# Reading the interface of a minibinder against an IS1 family transposase

The target is an IS1 family transposase from Mucilaginibacter, or possibly one domain of it. Enzymes of this kind move insertion sequences from one place in DNA to another.

Target sequence: MCGTALWHWALDIGCVLKSILTMGKASEIRPKHNCYHLVQIDEQWSYVGNKQKKVWLLYAICEQSGEILAANWGKRSKKSVKALLKKLQEREINFYCTDHWKAFAQVLPKEKHIFGKKYTKKIEGINTWFRTRLRRLARRTVCFSKKLIYHYLIMKTAIYERNIRSSYI

Starting binder, 84 residues: EIEKKARKLYEEIKNSKSYKEKKEKLKKAKNEPEKVDVFIEFLDSILSHPEVSKFEKKAEENLDYIDIFVDFLIKLLFMLVKNQ

Here is the predicted structure of the unmutated complex.
Amino acid sequence: MCGTALWHWALDIGCVLKSILTMGKASEIRPKHNCYHLVQIDEQWSYVGNKQKKVWLLYAICEQSGEILAANWGKRSKKSVKALLKKLQEREINFYCTDHWKAFAQVLPKEKHIFGKKYTKKIEGINTWFRTRLRRLARRTVCFSKKLIYHYLIMKTAIYERNIRSSYI
Amino acid sequence: EIEKKARKLYEEIKNSKSYKEKKEKLKKAKNEPEKVDVFIEFLDSILSHPEVSKFEKKAEENLDYIDIFVDFLIKLLFMLVKNQ
């Protein structure tokens, strides 16, 4: 057993419990507003089990506020893009910014789709936040837990907590 | 649909002796480290439930289901934990 990883594991699970106890209706990421002008879709790869399992995290970020509007774990596929958009379907989004991956163009409304990712301070902060946490969790799951599901539980509840804290505006 | 599935399983589990014992342990935990230890046991017990394990295996075999499974699991845990 990895002693250092055990310490961080207990803290991460404690955060899951705390998030569940403070959640309102659902354990889902819920956009705070009904309308968003510019939403960027970004992605990260996540590794579990000593880099033998690789999972794709796709997420939508409000360019102006840095709010995480939705996230989806899955394969790097058009189906995953559709699943992400379904989580946003009750909101009015004026524009989506993405890279040139063909699946985005095939799924996103053409009149709302802008090619070219944004690199504002807010967006870079969110991307760094995800990258740092995903690397940390990958190291922990190699040592302590081989369950992929704990990785996802910790991340989804962490996103929820971040969005609550970012509601100071 | 996921919420209905989670509620159905919650209604089945909530009356079991094993769940009631773990719920009481969680309620009686005196400090955060003890609460976390009990919650880990509770989580492991839920993941071992045949219906949850079946769904988890499906998601491991096809990652298109992993996000949906996680949503299901969080909703189930929410119901089971908040009834303390």
């Amino acid at each position: 057993m990895c002693g250092t990883a055990l310490w961080h594991w207990a803290l991460d699970i404690g955060c899951v419990l705390k998030s569940i106890l403070t959640m309102g209706k659902a354990s889902e990421i819920r956009p705070k507003h009904n309308c968003y002008h510019l939403v960027q879709i970004d992605e990260q790869w996540s590794y579990v089990g000593n880099k033998q399992k690789k999972v794709w995290l796709l997420y939508a970020i409000c360019e102006q506020s840095g709010e995480i509007l939705a996230a989806n774990w899955g394969k790097r596929s058009k189906k995953s893009v559709k699943a992400l958009l379904k989580k946003l379907q009750e909101r009015e989004i004026n524009f989506y910014c993405t890279d040139h991956w063909k699946a985005f163009a095939q799924v996103l409304p053409k009149e709302k789709h802008i090619f070219g990712k944004k690199y504002t301070k807010k967006i870079e902060g969110i991307n760094t936040w995800f990258r740092t946490r995903l690397r940390r969790l990958a190291r922990r799951t190699v040592c302590f837990s081989k369950k992929l599901i704990y990785h996802y539980l910790i991340m989804k509840t962490a996103i929820y907590e971040r969005n609550i804290r970012s509601s100071y505006i | 649909e996921i919420e209905k599935k989670a509620r159905k399983l919650y209604e089945e589990i909530k009356n079991s002796k094993s769940y009631k014992e773990k719920k009481e342990k969680l309620k009686k935990a005196k400090n955060e480290p003890e609460k976390v230890d009990v919650f880990i046991e509770f989580l492991d017990s839920i993941l071992s439930h045949p219906e949850v394990s079946k769904f988890e295996k499906k998601a491991e075999e096809n990652l298109d289901y992993i996000d949906i499974f996680v949503d299901f699991l969080i909703k189930l845990l929410f119901m089971l934990v908040k009834n303390q």

The site on the target includes a largely hydrophobic helical stretch from Ala10 to Leu21, the loop after it, and a second helix carrying Ile149, Tyr150, Tyr152, Leu153 and Lys156. Next to these lie the strand residue Trp73 and the charged Lys75, Lys79 and Lys87. The starting binder meets this surface mainly with its third and fifth helices.

All structures and outcomes here are computed, not measured. Each mutant changes one binder residue in the template, meaning the best design so far, and is compared with that template.

## Val70 to Trp

This mutant ranks far lower than the starting design. Val70, in the binder's fifth helix, rests against the target's Tyr152 and Lys156. With Trp there, the model cannot place the binder reliably, so there are no new contacts to interpret. A reasonable guess is that the indole is too large for a space that suits valine.

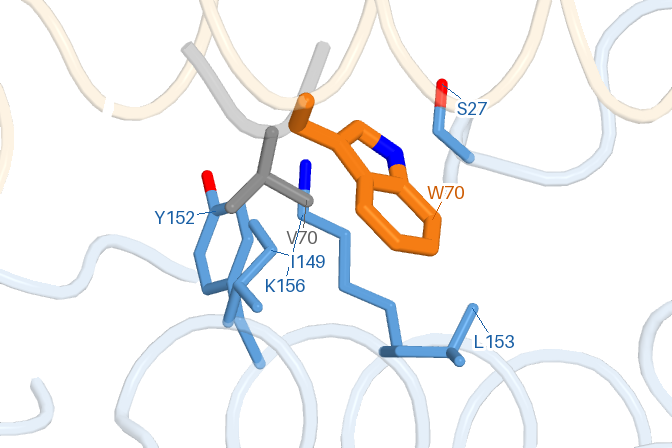
Val70 to Trp near the target's Tyr152, Leu153 and Lys156, with the old side chain in gray, the new one in orange and target residues in blue. In every panel, a dashed line is a polar contact in that particular model; some don't hold up in repeat predictions, and the text doesn't count them.

## Glu56 to His

The mutation is predicted to stabilize the complex, and this mutant becomes the template. Glu56, in the fourth helix, only grazes the target's Ile149, whereas His settles against it. An imidazole ring, usually uncharged, is probably a better neighbor for isoleucine than a carboxylate is. The binder's Leu63 also picks up a contact with the target's Gly74.

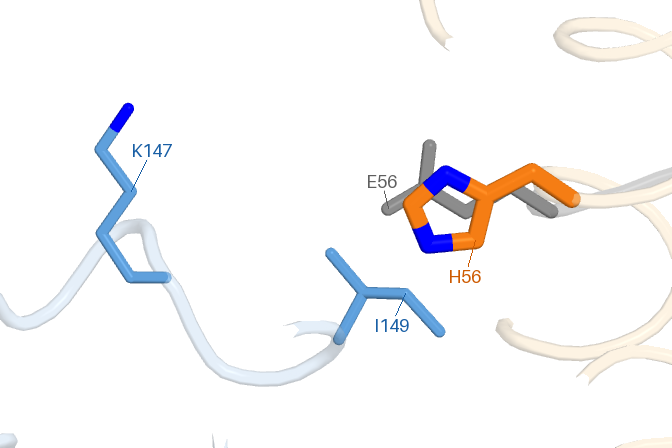
Glu56 to His, shown with the target's Lys147 and Ile149.

## Phe69 to Met

Met at this position ranks lower, so Phe stays. Both side chains reach from the fifth helix to the target's Ile149, and the differences appear elsewhere. The binder's Asp44 gains a backbone hydrogen bond with the target's Tyr150, but binder residues Val36, Ile40 and Leu63 lose their contacts with the target's Ala10, Ile13 and Lys75, respectively. The rigid ring may support the binder's helices better than a flexible chain does.

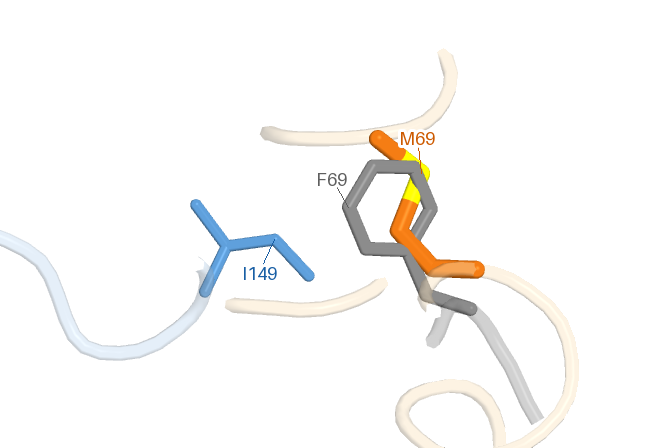
Phe69 to Met beside the target's Ile149.

## Val36 to Tyr

The predicted binding is much worse. Val36, in the third helix, touches the target's Ala10 and Ile13, and Tyr keeps only Ile13. Along the same binder helix, Phe39, Ile40 and Leu43 lose touch with the target's Val16, Ile13 and Leu153, respectively. That pattern suggests the bulky ring props the helix away from the surface.

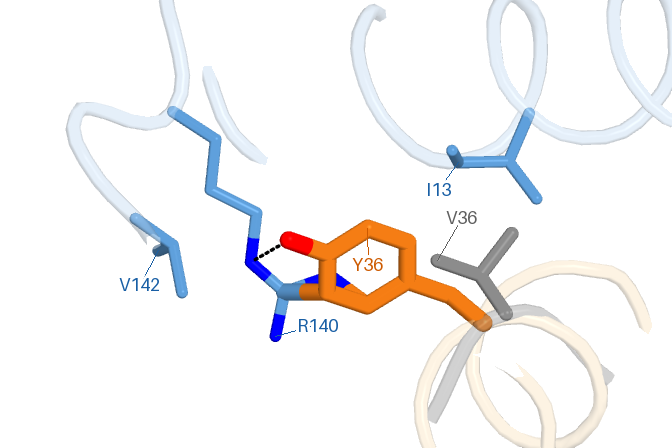
Val36 to Tyr with the target's Ile13, Arg140 and Val142, the old binder laid onto the new pose.

## Ile66 to Arg

This mutation is predicted to destabilize the complex considerably. Ile66, in the fifth helix, lies against the target's Trp73 and Tyr152. Arg keeps both partners and adds a hydrogen bond to the Trp73 backbone.

Other contacts are reshuffled. The binder gains contacts with the target's Ser80 and Ser27, but its Ile40 and Leu43 come away from the target's Ile13 and Leu153, and its Asn62 stops hydrogen bonding to the target's Lys75. The extra bond probably cannot pay for fitting a long, charged side chain into this aromatic patch.

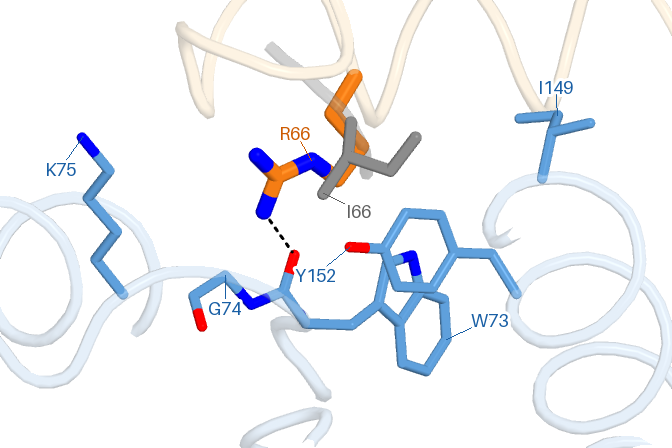
Ile66 to Arg among the target's Trp73, Gly74, Lys75 and Tyr152.

## Leu63 to Val

The Val mutant ranks well below the template. Leu63, near the start of the fifth helix, covers the target's Gly74 and Lys75, while the shorter Val reaches only Gly74. The binder's Asp71 gains a hydrogen bond to the target's Ser27, but the third helix loses contacts with the target's Val16, Leu153 and Tyr150. Leucine's reach seems to matter, and valine's branching next to the backbone also makes it less comfortable in a helix.

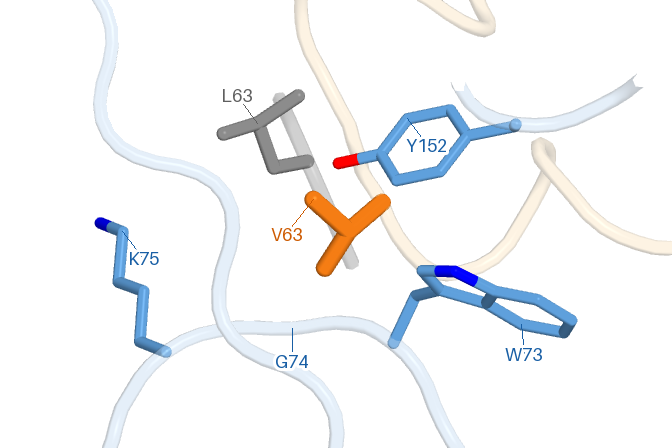
Leu63 to Val next to the target's Trp73, Gly74 and Lys75.

## Asp71 to Glu

This mutant is predicted to bind worse. Asp71, in the fifth helix, forms a salt bridge with the target's Lys156. Glu has the same charge, yet it loses that bridge and leans against the target's Ser27. The extra methylene apparently carries the carboxylate out of position, so keeping the charge need not keep the interaction.

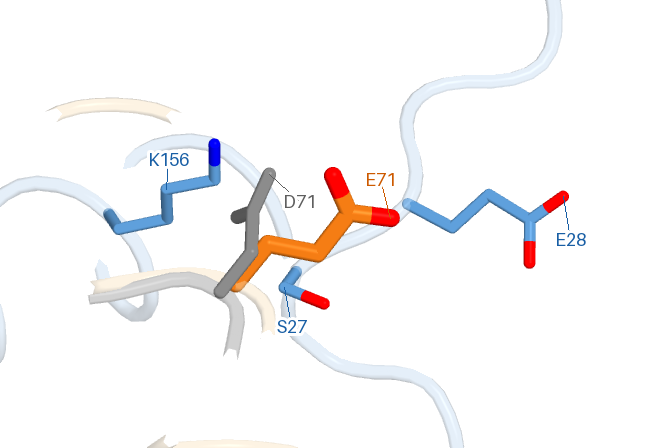
Asp71 to Glu, shown with the target's Ser27, Glu28 and Lys156.

## Leu73 to Val

The ranking falls sharply with this mutation. From the fifth helix, both Leu and Val touch the target's Ile149. Nearby, the binder's Leu63 trades the target's Gly74 for Val55, its Val70 gains Ile149, and its Ile74 loses Thr157. These shifts do not clearly explain so large a drop, though a smaller, less helix-friendly residue may leave the packing looser.

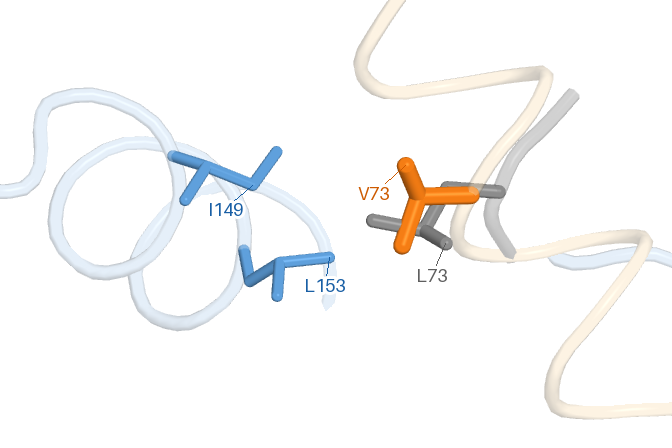
Leu73 to Val near the target's Ile149 and Leu153.

## Leu77 to Met

Met is predicted to make the complex much less stable. Leu77, in the fifth helix, bridges two target helices by touching Ile20 and Leu153. Met keeps only Ile20, and the binder's Ile74 also loses the target's Thr157. The two side chains are similar in size, which suggests that leucine's branched shape is what fits here.

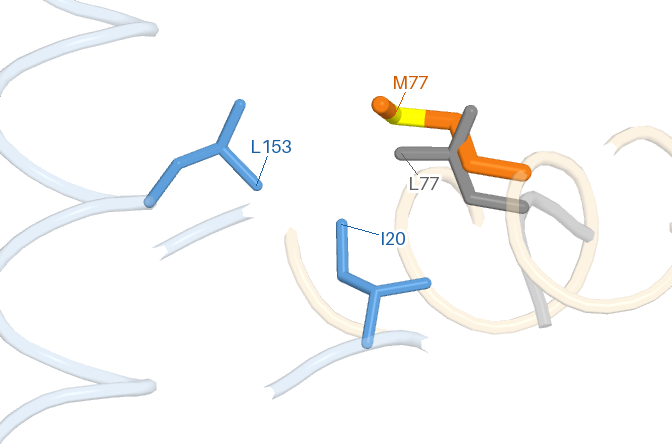
Leu77 to Met with the target's Ile20 and Leu153.

## Phe78 to Arg

This mutant ranks higher and takes over as the template, with His56 retained. Phe78, late in the fifth helix, sits against the target's Ile20 and Gly24. Arg gives up Ile20, lies along Gly24 and Lys25, and hydrogen bonds to the backbone of Met23 and Gly24.

A loop following a helix often has free backbone carbonyls. A guanidinium group can donate hydrogen bonds to them and a phenyl ring cannot, which plausibly accounts for the gain.

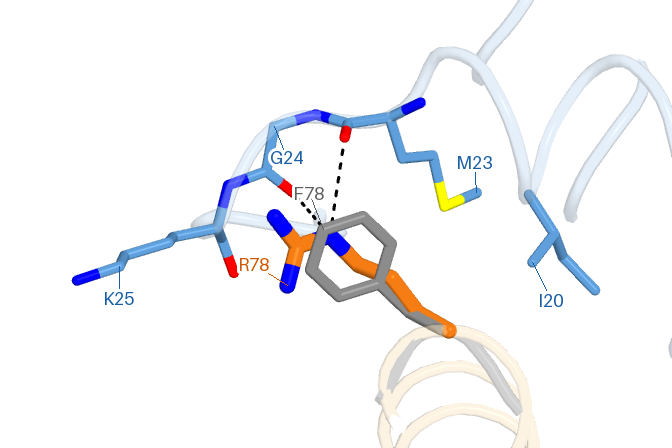
Phe78 to Arg beside the target's Ile20, Met23, Gly24 and Lys25.

## Phe69 to Met, with Arg78 present

On the new template, this mutation is predicted to weaken binding greatly. Met again keeps the contact with the target's Ile149, and the binder's Asp44 again gains a backbone hydrogen bond with Tyr150. However, binder residues Val36, Leu47 and Asn62 lose the target's Ala10, Ile149 and Lys75, respectively, and the binder's Glu32 comes up against the like-charged target Asp12. Both Met69 mutants disturb distant contacts, consistent with the ring helping to hold the binder in position.

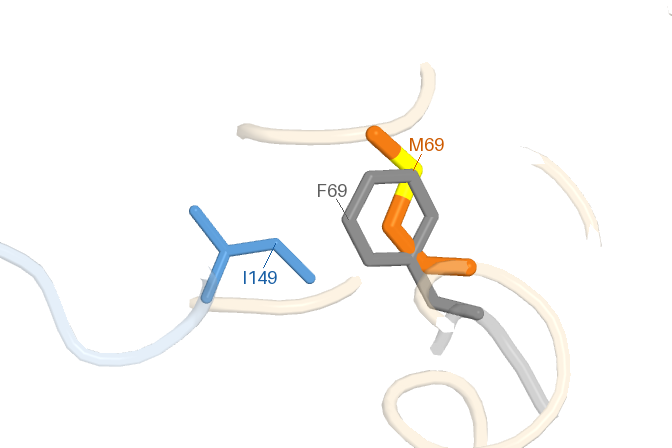
Phe69 to Met in the Arg78 template, shown with the target's Ile149.

## Lys35 to Glu

The charge reversal ranks lower. Lys35, in the third helix, just brushes the target's Leu17, and Glu makes fuller contact with it. A carboxylate is a poor partner for leucine, however, and the binder's Asp71 now sits close to the target's Glu28, another negative charge. Either could contribute to the decline.

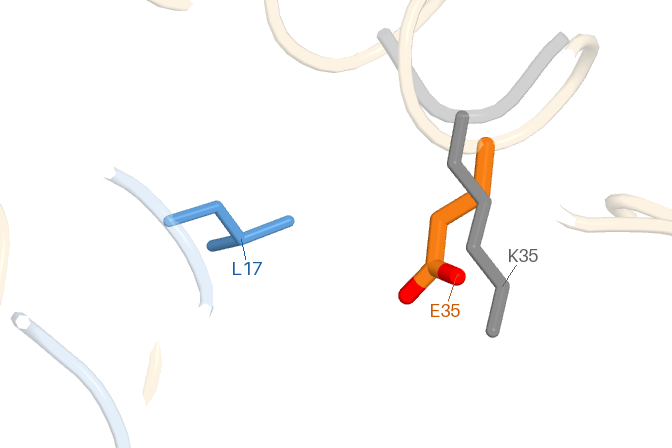
Lys35 to Glu next to the target's Leu17.

## Leu77 to Trp

This mutant lands far down the ranking from the template. Leu77 touches the target's Ile20 in this template, while the Trp mutant yields no trustworthy binding arrangement. Overcrowding is the likely cause. Taken with the Met result, this suggests the position is particular about both size and shape.

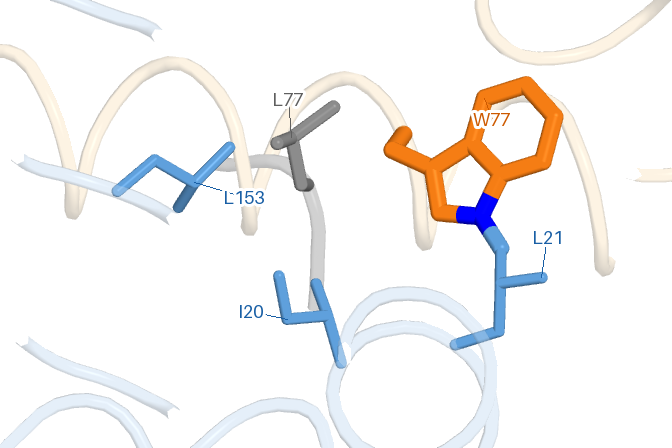
Leu77 to Trp near the target's Ile20, Leu21 and Leu153.

## Leu43 to Phe

Phe is predicted to destabilize the complex. Leu43, in the third helix, contacts the target's Tyr150 and Leu153, and Phe keeps both while adding Ile149. The contacts alone do not explain the result. The ring may be a strained fit, since touching more of the target does not guarantee better packing.

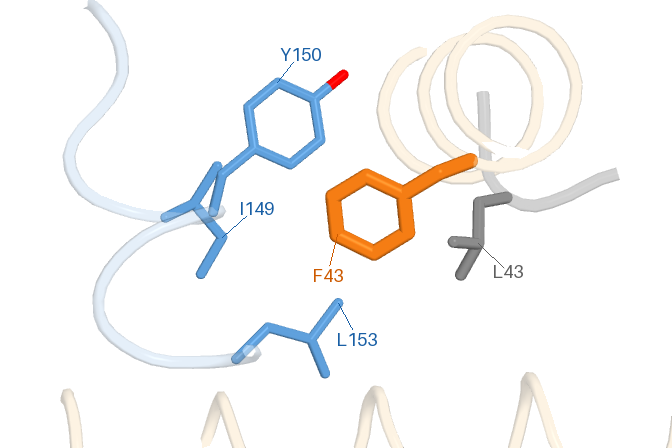
Leu43 to Phe against the target's Ile149, Tyr150 and Leu153.

## Arg78 to Gln

Predicted binding is worse with Gln. It preserves Arg's hydrogen bonds to the backbone of the target's Met23 and Gly24, but no longer lies along Gly24 and Lys25. Hydrogen bonding therefore seems to be only part of arginine's contribution, with its length, and perhaps its charge, supplying the rest.

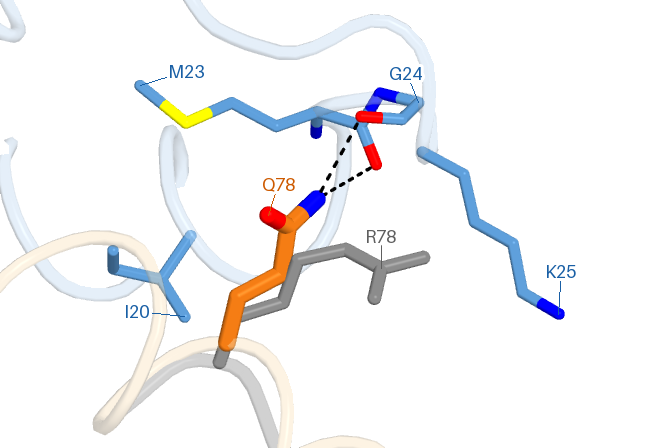
Arg78 to Gln, shown with the target's Met23, Gly24 and Lys25.

## Arg78 to Leu

The Leu mutant ranks lower than the template. It touches the target's Met23 and Ser27 but makes none of Arg's hydrogen bonds to the loop backbone. The binder's Ile74 gains the target's Ser27, while its Leu63 loses Gly74. With Phe, Gln and Leu all behind Arg, the loop appears to favor a side chain that offers both hydrogen bonds and close packing.

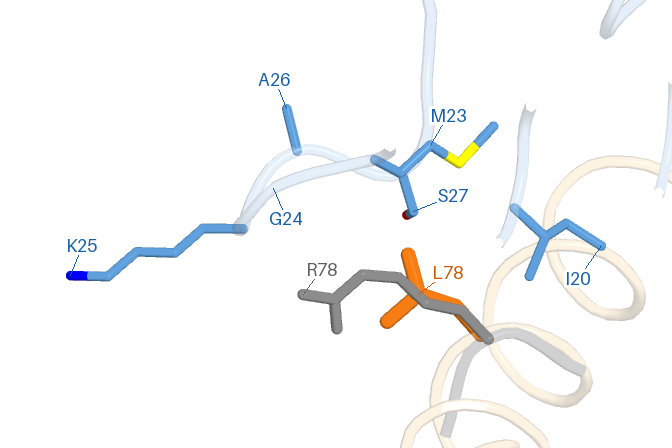
Arg78 to Leu beside the target's Met23, Gly24, Lys25 and Ser27.

## Ile74 to Thr

The complex is predicted to be far less stable with Thr. Ile74, in the middle of the fifth helix, nestles among the target's Met23, Leu153, Lys156 and Thr157. Thr only skims Leu21 and Gly24, and the whole binder shifts.

The binder's Val36 leaves the target's Ala10, its Phe39 moves from Ile13 and Val16 to Leu21, and its Glu60 and Leu63 meet the target's Leu148. Ile74 looks like an anchor that a smaller, polar residue cannot replace.

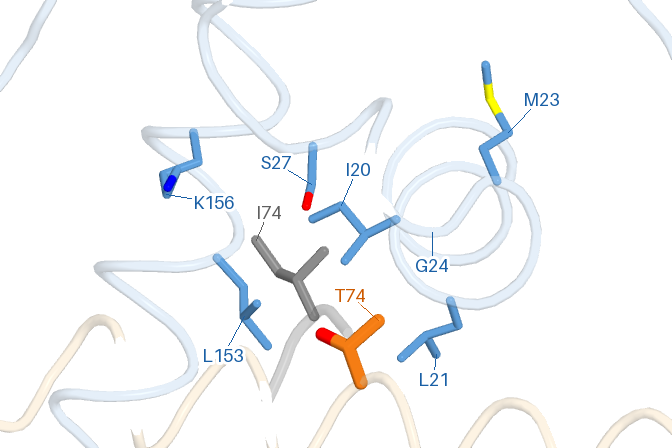
Ile74 to Thr among the target's Met23, Gly24, Leu153 and Lys156.

## The final design and what this target favors

The best design carries Glu56 to His and Phe78 to Arg. It ranks far higher than the starting binder, and its interface is predicted with confidence.

Final sequence: EIEKKARKLYEEIKNSKSYKEKKEKLKKAKNEPEKVDVFIEFLDSILSHPEVSKFHKKAEENLDYIDIFVDFLIKLLRMLVKNQ

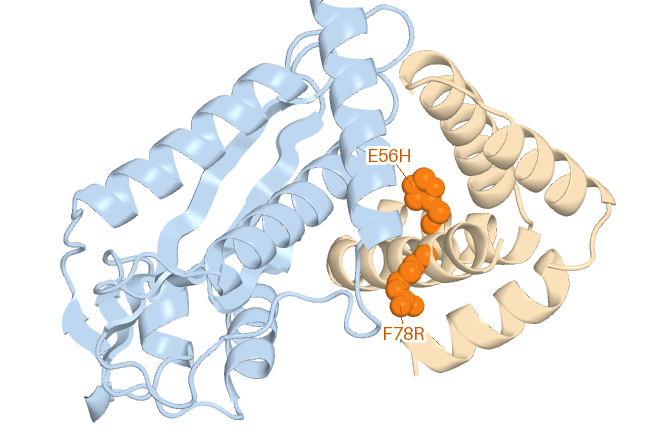
The final complex, with the target in pale blue, the binder in pale orange and the side chains that differ from the start as orange spheres.

The predictions favor a closely fitted hydrophobic center along the binder's fifth helix. That means Leu63 over the target's Gly74 and Lys75, Ile66 against Trp73 and Tyr152, compact Val70 against Tyr152 and Lys156, Ile74 between Met23 and Leu153, and Leu77 on Ile20. The target's Ile149 is best served by the binder's Phe69 and Leu73, with His56 alongside. On the third helix, small Val36 suits the target's Ala10 and Ile13, and Leu43 suits Tyr150 and Leu153.

Around that center, the predictions favor well-placed polar groups: the short acid Asp71 for the target's Lys156, and the long donor Arg78 for the backbone of Met23 and Gly24. The binder's Asp44, Asp64 and Asp67 also form salt bridges with target lysines in the model, and its Phe39 covers the target's Ile13, Val16 and Leu17, though no mutant tests these positions.

The predictions disfavor larger aromatics at binder positions 36, 43, 70 and 77, shortening Leu63 or Leu73 to Val, and Met in place of Phe69 or Leu77. They also argue against Arg at 66, Thr at 74, and Glu at 35 or 71.